# Substitutions in a minibinder for proteasome assembly chaperone 3

The target is proteasome assembly chaperone 3 from Chironomidae.

Target sequence: MPTNNEAFEYLEAFEISGEHTEFVVQKFQNRTLIIITQFNKIGNFYTVKNQVFNDQNALASRSTQIFDIQQKFGPQSIEIEGAVRYLMNFIDTSHEILISLSLKNPEEIEKEILDKIKDVLTKISVLMK

Starting binder sequence: MKLTKKDYELAAKYADAILNRVLFKPKESKEEREEIFLYLYEFIVNQMEDMLKEGKKPEDLKQ

Here is the predicted structure of the unmutated complex.
């Protein structure tokens, strides 16, 4: 914890499939920072913008969301980017999000792990509105 | 519109706090840690600059 009276909006750790997983969320005026890390590492950053809510080309209703996801730091990973895209569907995103998702096995992400992370993000999504 | 020295110091405090919170036992090299710090610092400065454009005080970063 910082000693300068600044506190993060959400700090919690869970065991997810046997891995210590930390969640850090800090909401700023126009942007939200999300850090999800297993094993105390930041290996990437992605920016996420909700680009096209008004461009409804899909026949399926509002479940179609278009995210502009850009890697800003760290090694390229299609798997992590896909996981970020999945998770963003469960956060009500009105502004830019900066997210780091650092998993122990980033090349083979188990759906069970991702769904547990989703459950945590869903729980705290009200803090990010 | 211009950020003050105090604003940059606040941005650095946030970047440092975030970095130290999640990298308690880091495996990153010194160079990697510096790179992550600078990126976080720049992210927070950009937030402050957006606030200035809206006529808001940078020190009100958190709602």
């Amino acid at each position: 914890m910082p000693t300068n009276n600044e506190a993060f909006e959400y700090l919690e750790a869970f065991e997810i499939s046997g891995e210590h997983t930390e969640f850090v969320v800090q909401k700023f005026q126009n942007r939200t920072l999300i850090i999800i890390t297993q094993f105390n590492k930041i290996g990437n950053f992605y920016t996420v913008k909700n680009q096209v809510f008004n461009d409804q080309n899909a026949l399926a209703s509002r479940s179609t969301q278009i995210f502009d996801i850009q890697q800003k730091f760290g090694p390229q990973s299609i798997e992590i980017e896909g996981a970020v895209r999945y998770l963003m569907n469960f956060i009500d995103t009105s502004h830019e999000i900066l997210i780091s998702l650092s998993l122990k096995n980033p090349e083979e992400i188990e759906k069970e792990i991702l769904d547990k992370i989703k459950d945590v993000l869903t729980k705290i999504s009200v803090l990010m509105k | 519109m211009k950020l003050t020295k105090k604003d940059y110091e606040l941005a650095a405090k946030y970047a440092d706090a975030i970095l130290n919170r999640v990298l308690f036992k880091p495996k990153e090299s010194k160079e990697e840690r510096e790179e992550i710090f600078l990126y976080l610092y720049e992210f927070i400065v950009n937030q402050m600059e957006d606030m200035l454009k809206e006529g808001k005080k940078p020190e009100d970063l958190k709602q």

All structures here are computer models, and every binding outcome is predicted from them rather than measured.

## E28Q

Is a colleague right to expect weaker binding from E28Q than from the baseline, here the starting binder?

No, predicted binding is stronger, and E28Q joins the baseline. Like the glutamate before it, the binder's loop residue Q28 lies against target K41 and hydrogen-bonds to the backbone of target I42, but it also nestles against I42. A neutral amide may suit that greasy neighbour better than a charge.

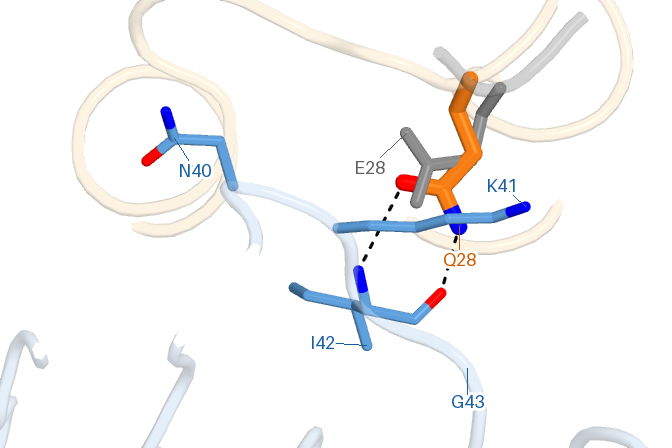
E28Q beside target K41 and I42, with the old side chain gray, the new one orange and target residues blue. The close-ups each come from a single predicted structure, whose polar contacts are dashed; some don't hold up in repeat predictions, and the text doesn't count them.

## F43W and Q47V

True or false: F43W with Q47V strengthens predicted binding?

True, by a large margin, and both are carried forward. In the binder's second helix, W43 keeps phenylalanine's contacts with target F28, R31, L33 and L98 and adds T32. V47 gives up glutamine's side-chain hydrogen bonds, but touches target R31 and bonds to N30 through its own backbone. The larger ring plausibly fills this mostly hydrophobic patch better, though this step cannot divide the credit.

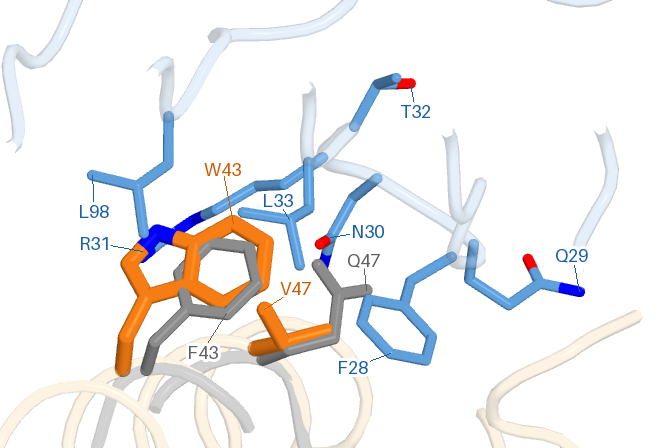
F43W and Q47V among target F28, N30, R31, T32, L33 and L98.

## V22P

Would V22P disrupt binding in the model?

No, predicted binding looks undisturbed, and the baseline stands. In the binder's first helix, V22 contacts target V24, I35 and I42, and its backbone bonds to N40. Proline loses all this and only grazes target E22. New hydrogen bonds from binder K62 to target Q26 and K27 may compensate.

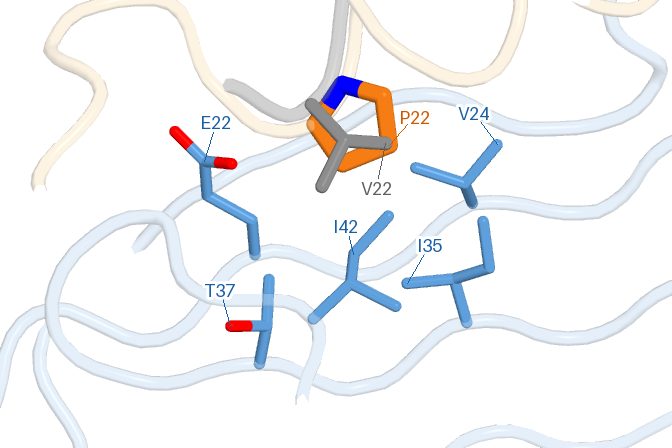
V22P near target E22, V24, I35 and I42.

## Y14R, Q28M, Y39F and D50E

After Y14R, Q28M, Y39F and D50E, does predicted binding go down?

No, it stays level, and none is kept. Binder R14 meets target F28 as tyrosine did. M28 loses the hydrogen bond to target I42, and E50 loses the salt bridge to target R31. F39 adds target F73 to its contacts, so gains and losses may cancel.

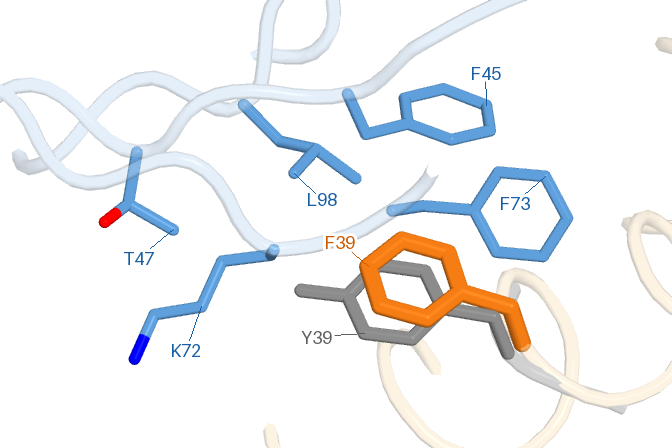
Y39F amid target F45, K72, F73 and L98.

## M51T

Does M51T make the modelled binder bind better?

No, predicted binding is worse, so methionine stays. In the second helix, T51 still touches target Q29 and gains a hydrogen bond to N30. Elsewhere, however, binder L40 and I44 lose target L33 and F28, and binder V22 loses its bond to target N40. The shorter, branched side chain may seat the helix less well.

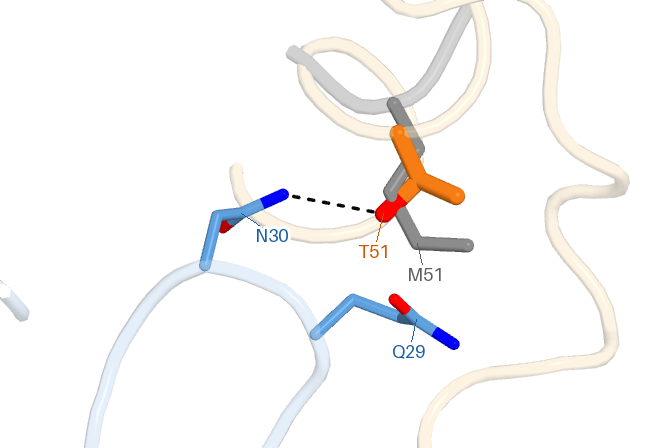
M51T next to target Q29 and N30.

## L23A and Y39F

Should we believe a colleague who expects L23A with Y39F to bind more poorly?

No, computed binding is comparable, and the baseline is unchanged. Alanine at binder position 23 lacks leucine's reach to target K41 and I42. Binder K27 now meets that K41, and binder F39 again adds target F73, which may offset the loss.

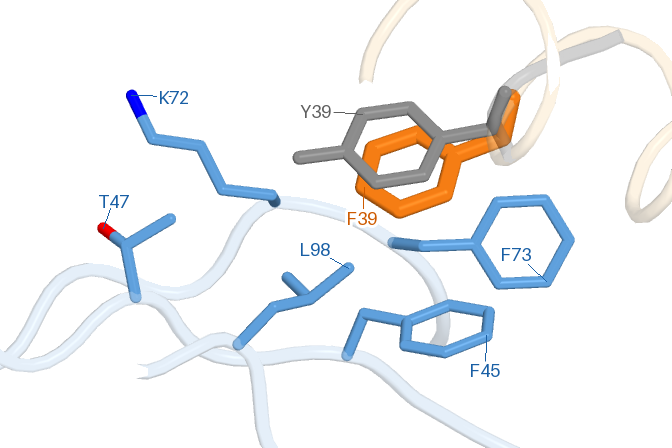
Y39F with target F45, K72, F73 and L98.

## Y14E, A17R, P26G and Y39F

True or false: Y14E, A17R, P26G and Y39F together strengthen predicted binding?

True, and all four enter the baseline. In the first helix, R17 forms a salt bridge to target E9 and a hydrogen bond to Q26, where alanine had no lasting partner. Binder E14 loses target F28, and loop residue G26 stays clear of the target. F39 sits among target F45, K72, F73 and L98, a largely nonpolar site suited to a plain ring. Y39F brought no net gain in earlier combinations, and no single substitution can be credited.

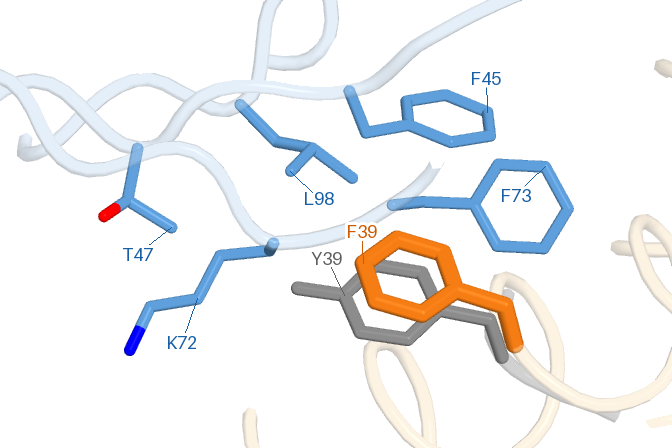
Y39F facing target F45, K72, F73 and L98.

## R21S

Would R21S be expected to disrupt binding?

No, the prediction hardly moves, and R21 stays. Serine in the first helix trades arginine's contact with target L11 for one with F8. Binder R17 also loses its salt bridge to target E9, suggesting that neither lost contact is essential.

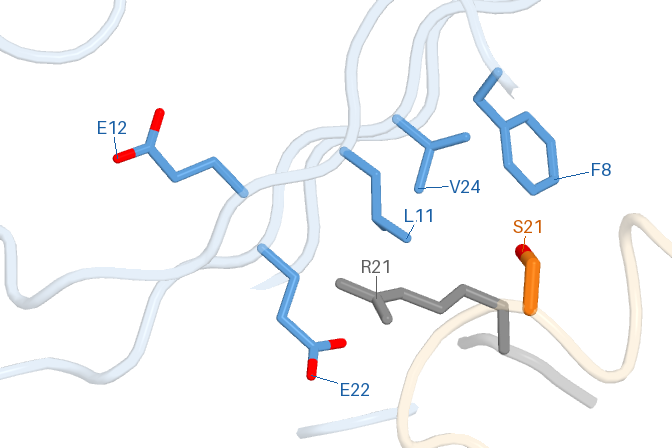
R21S near target F8 and L11.

## R21N, W43I, N46Q and M51F

Does predicted binding fall with R21N, W43I, N46Q and M51F?

Yes, sharply, and the set is discarded. Binder I43 reaches only target L98, abandoning tryptophan's contacts with F28, R31 and L33. N21 mostly withdraws from target L11, Q46 remains marginal beside target R31, and F51 touches target Q29 and N30. Losing the broad ring is the likeliest cause, though it is not tested alone.

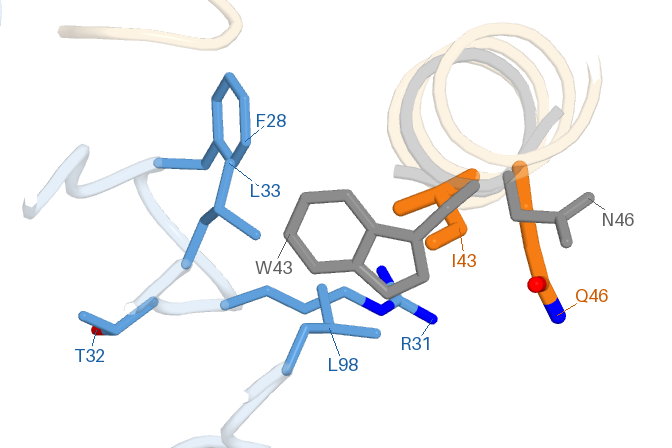
W43I and N46Q by target F28, R31, L33 and L98.

## L61F

Does L61F improve predicted binding?

No, it stays about the same, and leucine remains. Either residue in the binder's tail rests against target F28 and forms a backbone-to-backbone hydrogen bond with Q29. That bond needs no particular side chain, and the ring finds no new partner.

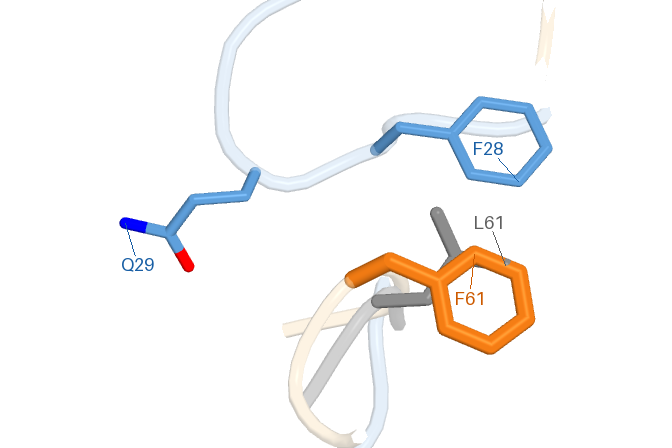
L61F alongside target F28 and Q29.

## V22Y and I36Q

A colleague expects V22Y with I36Q to bind more poorly; does the model agree?

Yes, predicted binding weakens, and neither is kept. Binder Y22 contacts target V24 and I35 but loses valine's links to T37, N40 and I42. In the second helix, Q36 gains a hydrogen bond to the backbone of target I42 but loses F45. Tyrosine may be too bulky, or glutamine too polar, for these hydrophobic surroundings.

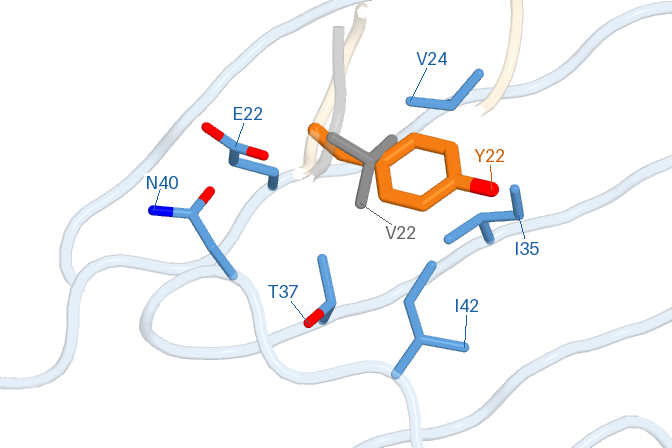
V22Y near target V24, I35, T37, N40 and I42.

## R17E

True or false: R17E strengthens modelled binding?

False; it is essentially unchanged, and R17 stays. Reversing the charge removes this binder residue's links to target E9 and Q26. Binder R21, one helical turn away, picks up the salt bridge to E9, which may cover the loss.

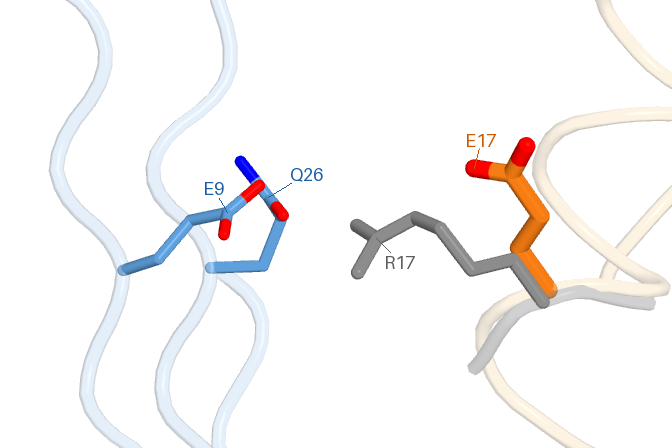
R17E opposite target E9 and Q26.

## R17Y

Would R17Y disrupt the predicted binding?

No, it looks undisturbed, and the baseline holds. Binder Y17 offers target E9 a hydrogen bond in place of the salt bridge and lets go of Q26. A positive charge at this position appears optional.

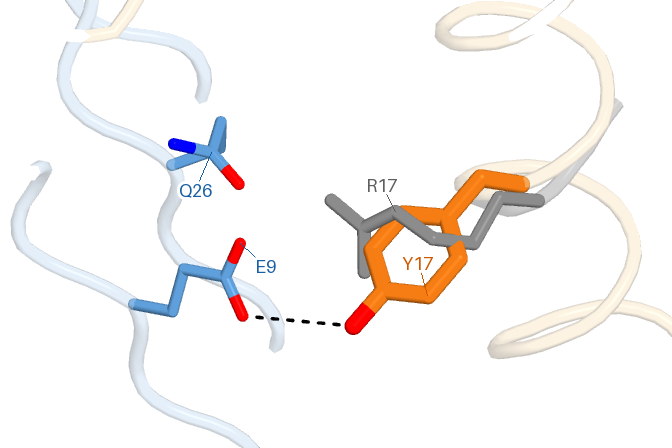
R17Y near target E9 and Q26.

## I36G and K62R

After I36G and K62R, does computed binding go down?

Yes, it does, and both are dropped. Binder I36 lies among target I42, F45 and F73, whereas glycine only brushes F73. In the tail, R62 keeps target F28 and exchanges Q26 for a backbone hydrogen bond with A7. Glycine is the likelier cause, since it vacates a hydrophobic site and tends to loosen helices.

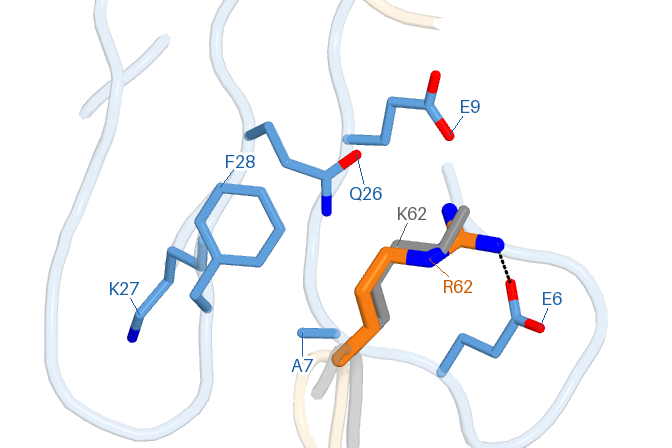
K62R near target A7, Q26 and F28.

## R17L, R21S, V22P and I36A

Do R17L, R21S, V22P and I36A make for better predicted binding?

No, it is about the same, and none is adopted. The binder settles in a different position, with S21 against target F8 and P22 against N4, while L17 loses target E9 and Q26. A36 keeps target I42 and F73 but not F45. New contacts from binder I18 and L23 to target F8, and from L19 to I42, may make up the difference.

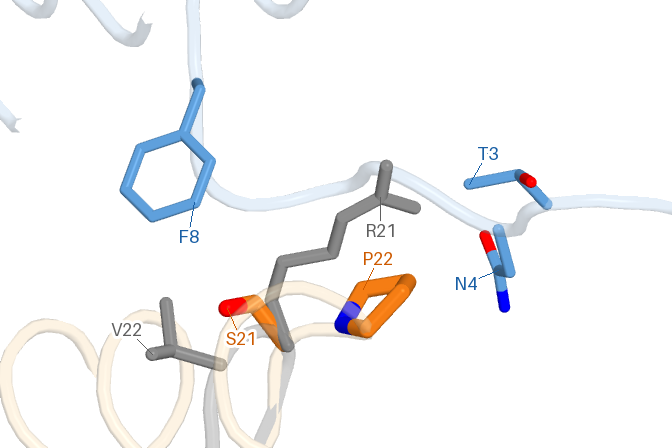
V22P and R21S near target T3, N4 and F8, with the old binder laid onto the new pose.

## I18V and K27D

Is a colleague correct that I18V with K27D should bind more poorly?

No, predicted binding is comparable, and the baseline stays. In the first helix, the smaller V18 still reaches target L33. Loop residue D27 replaces lysine's contacts with target N40 and K41 by a salt bridge to K41. Exposure to water may limit what that charge pair is worth.

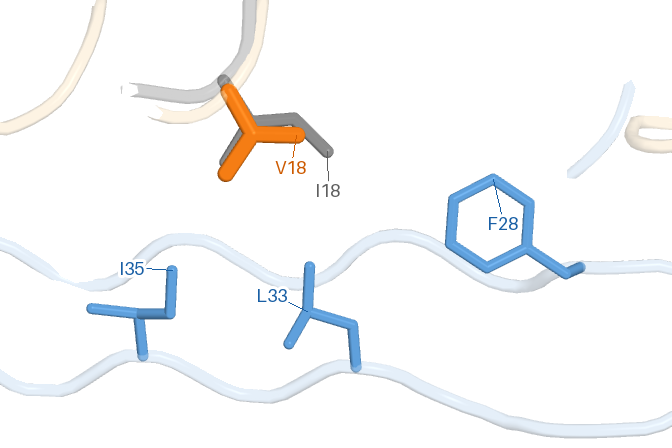
I18V beside target F28, L33 and I35.

## K62R

True or false: K62R alone strengthens predicted binding?

False; it is essentially unchanged, so lysine stays. Binder R62 again keeps target F28 and swaps Q26 for the backbone bond to A7. This neutral result points to I36G as the source of the earlier pair's decline.

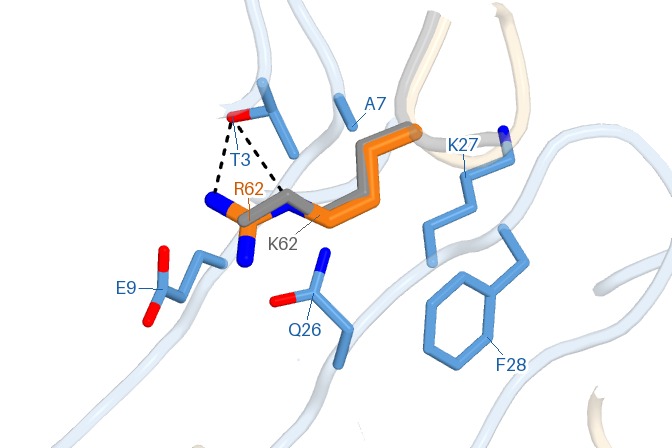
K62R with target A7, Q26, K27 and F28.

## V47T and K62R

Would V47T with K62R disrupt modelled binding?

No, it holds steady, and neither is carried forward. Binder T47, similar in shape to valine, still touches target R31 but loses the backbone bond to N30. Binder R62 and R21 both form salt bridges to target E9, with no net benefit.

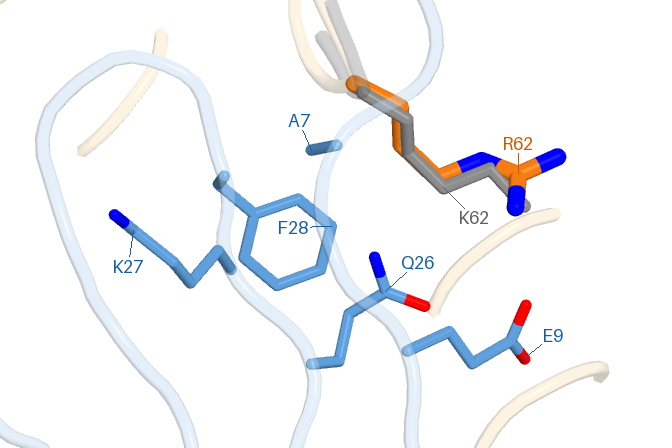
K62R near target A7, E9 and F28.

## R17Q, E35D, K56Q and D60A

With R17Q, E35D, K56Q and D60A, does predicted binding drop?

No, it stays level, and the baseline is retained. Binder Q17 loses target E9 and Q26, while binder R21 again takes over E9. D35 keeps glutamate's contact with target F73, Q56 keeps lysine's with target Q29, and position 60 skims Q29 before and after. These charges seem to matter little.

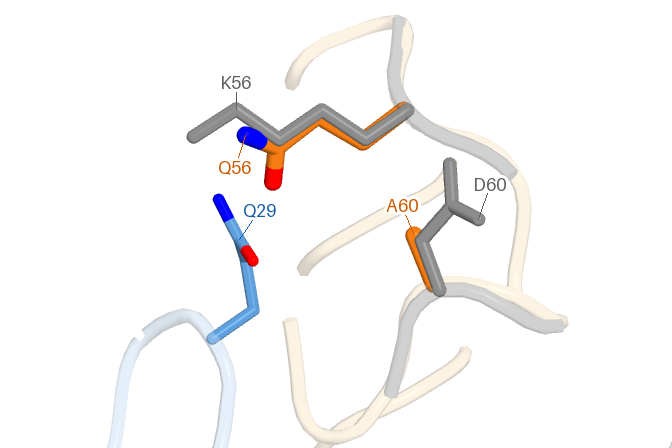
K56Q and D60A around target Q29.

## The final design and what this target wants

The best design carries Y14E, A17R, P26G, E28Q, Y39F, F43W and Q47V. It is predicted to bind far better than the starting binder, with a confidently modelled interface.

Final binder sequence: MKLTKKDYELAAKEADRILNRVLFKGKQSKEEREEIFLFLYEWIVNVMEDMLKEGKKPEDLKQ

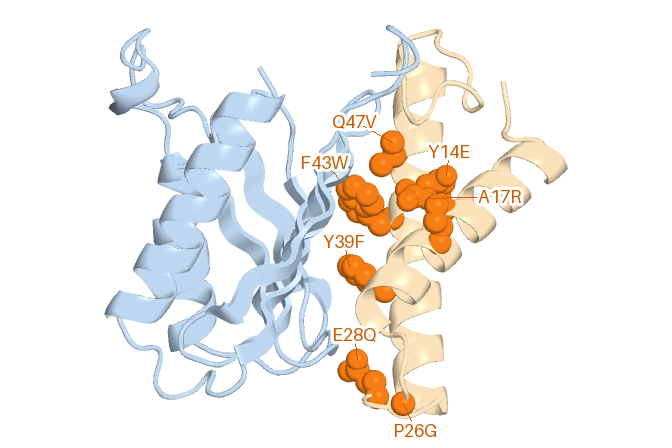
The final complex, with the target pale blue, the binder pale orange and side chains that differ from the start as orange spheres.

The predictions favor a hydrophobic face on the binder's second helix. Position 43 suits a broad aromatic, with tryptophan spanning target F28, R31, L33 and L98, accompanied by a compact valine or threonine at 47. Isoleucine at 36 and an aromatic ring at 39 cover the patch around target F45 and F73. Glutamine is favored over glutamate at binder position 28, beside target I42, and methionine over threonine at 51, beside target Q29.

The models argue against T51 and against the combinations containing I43, G36, or Y22 with Q36. Alanine at 36 is tolerated, but is seen only in a repositioned binder.

Binder positions 17, 21, 61 and 62 each accept another side chain with little predicted effect, and extra salt bridges to target E9 or K41 bring no clear gain. The predictions favor keeping the hydrophobic patches covered over adding charge pairs around them.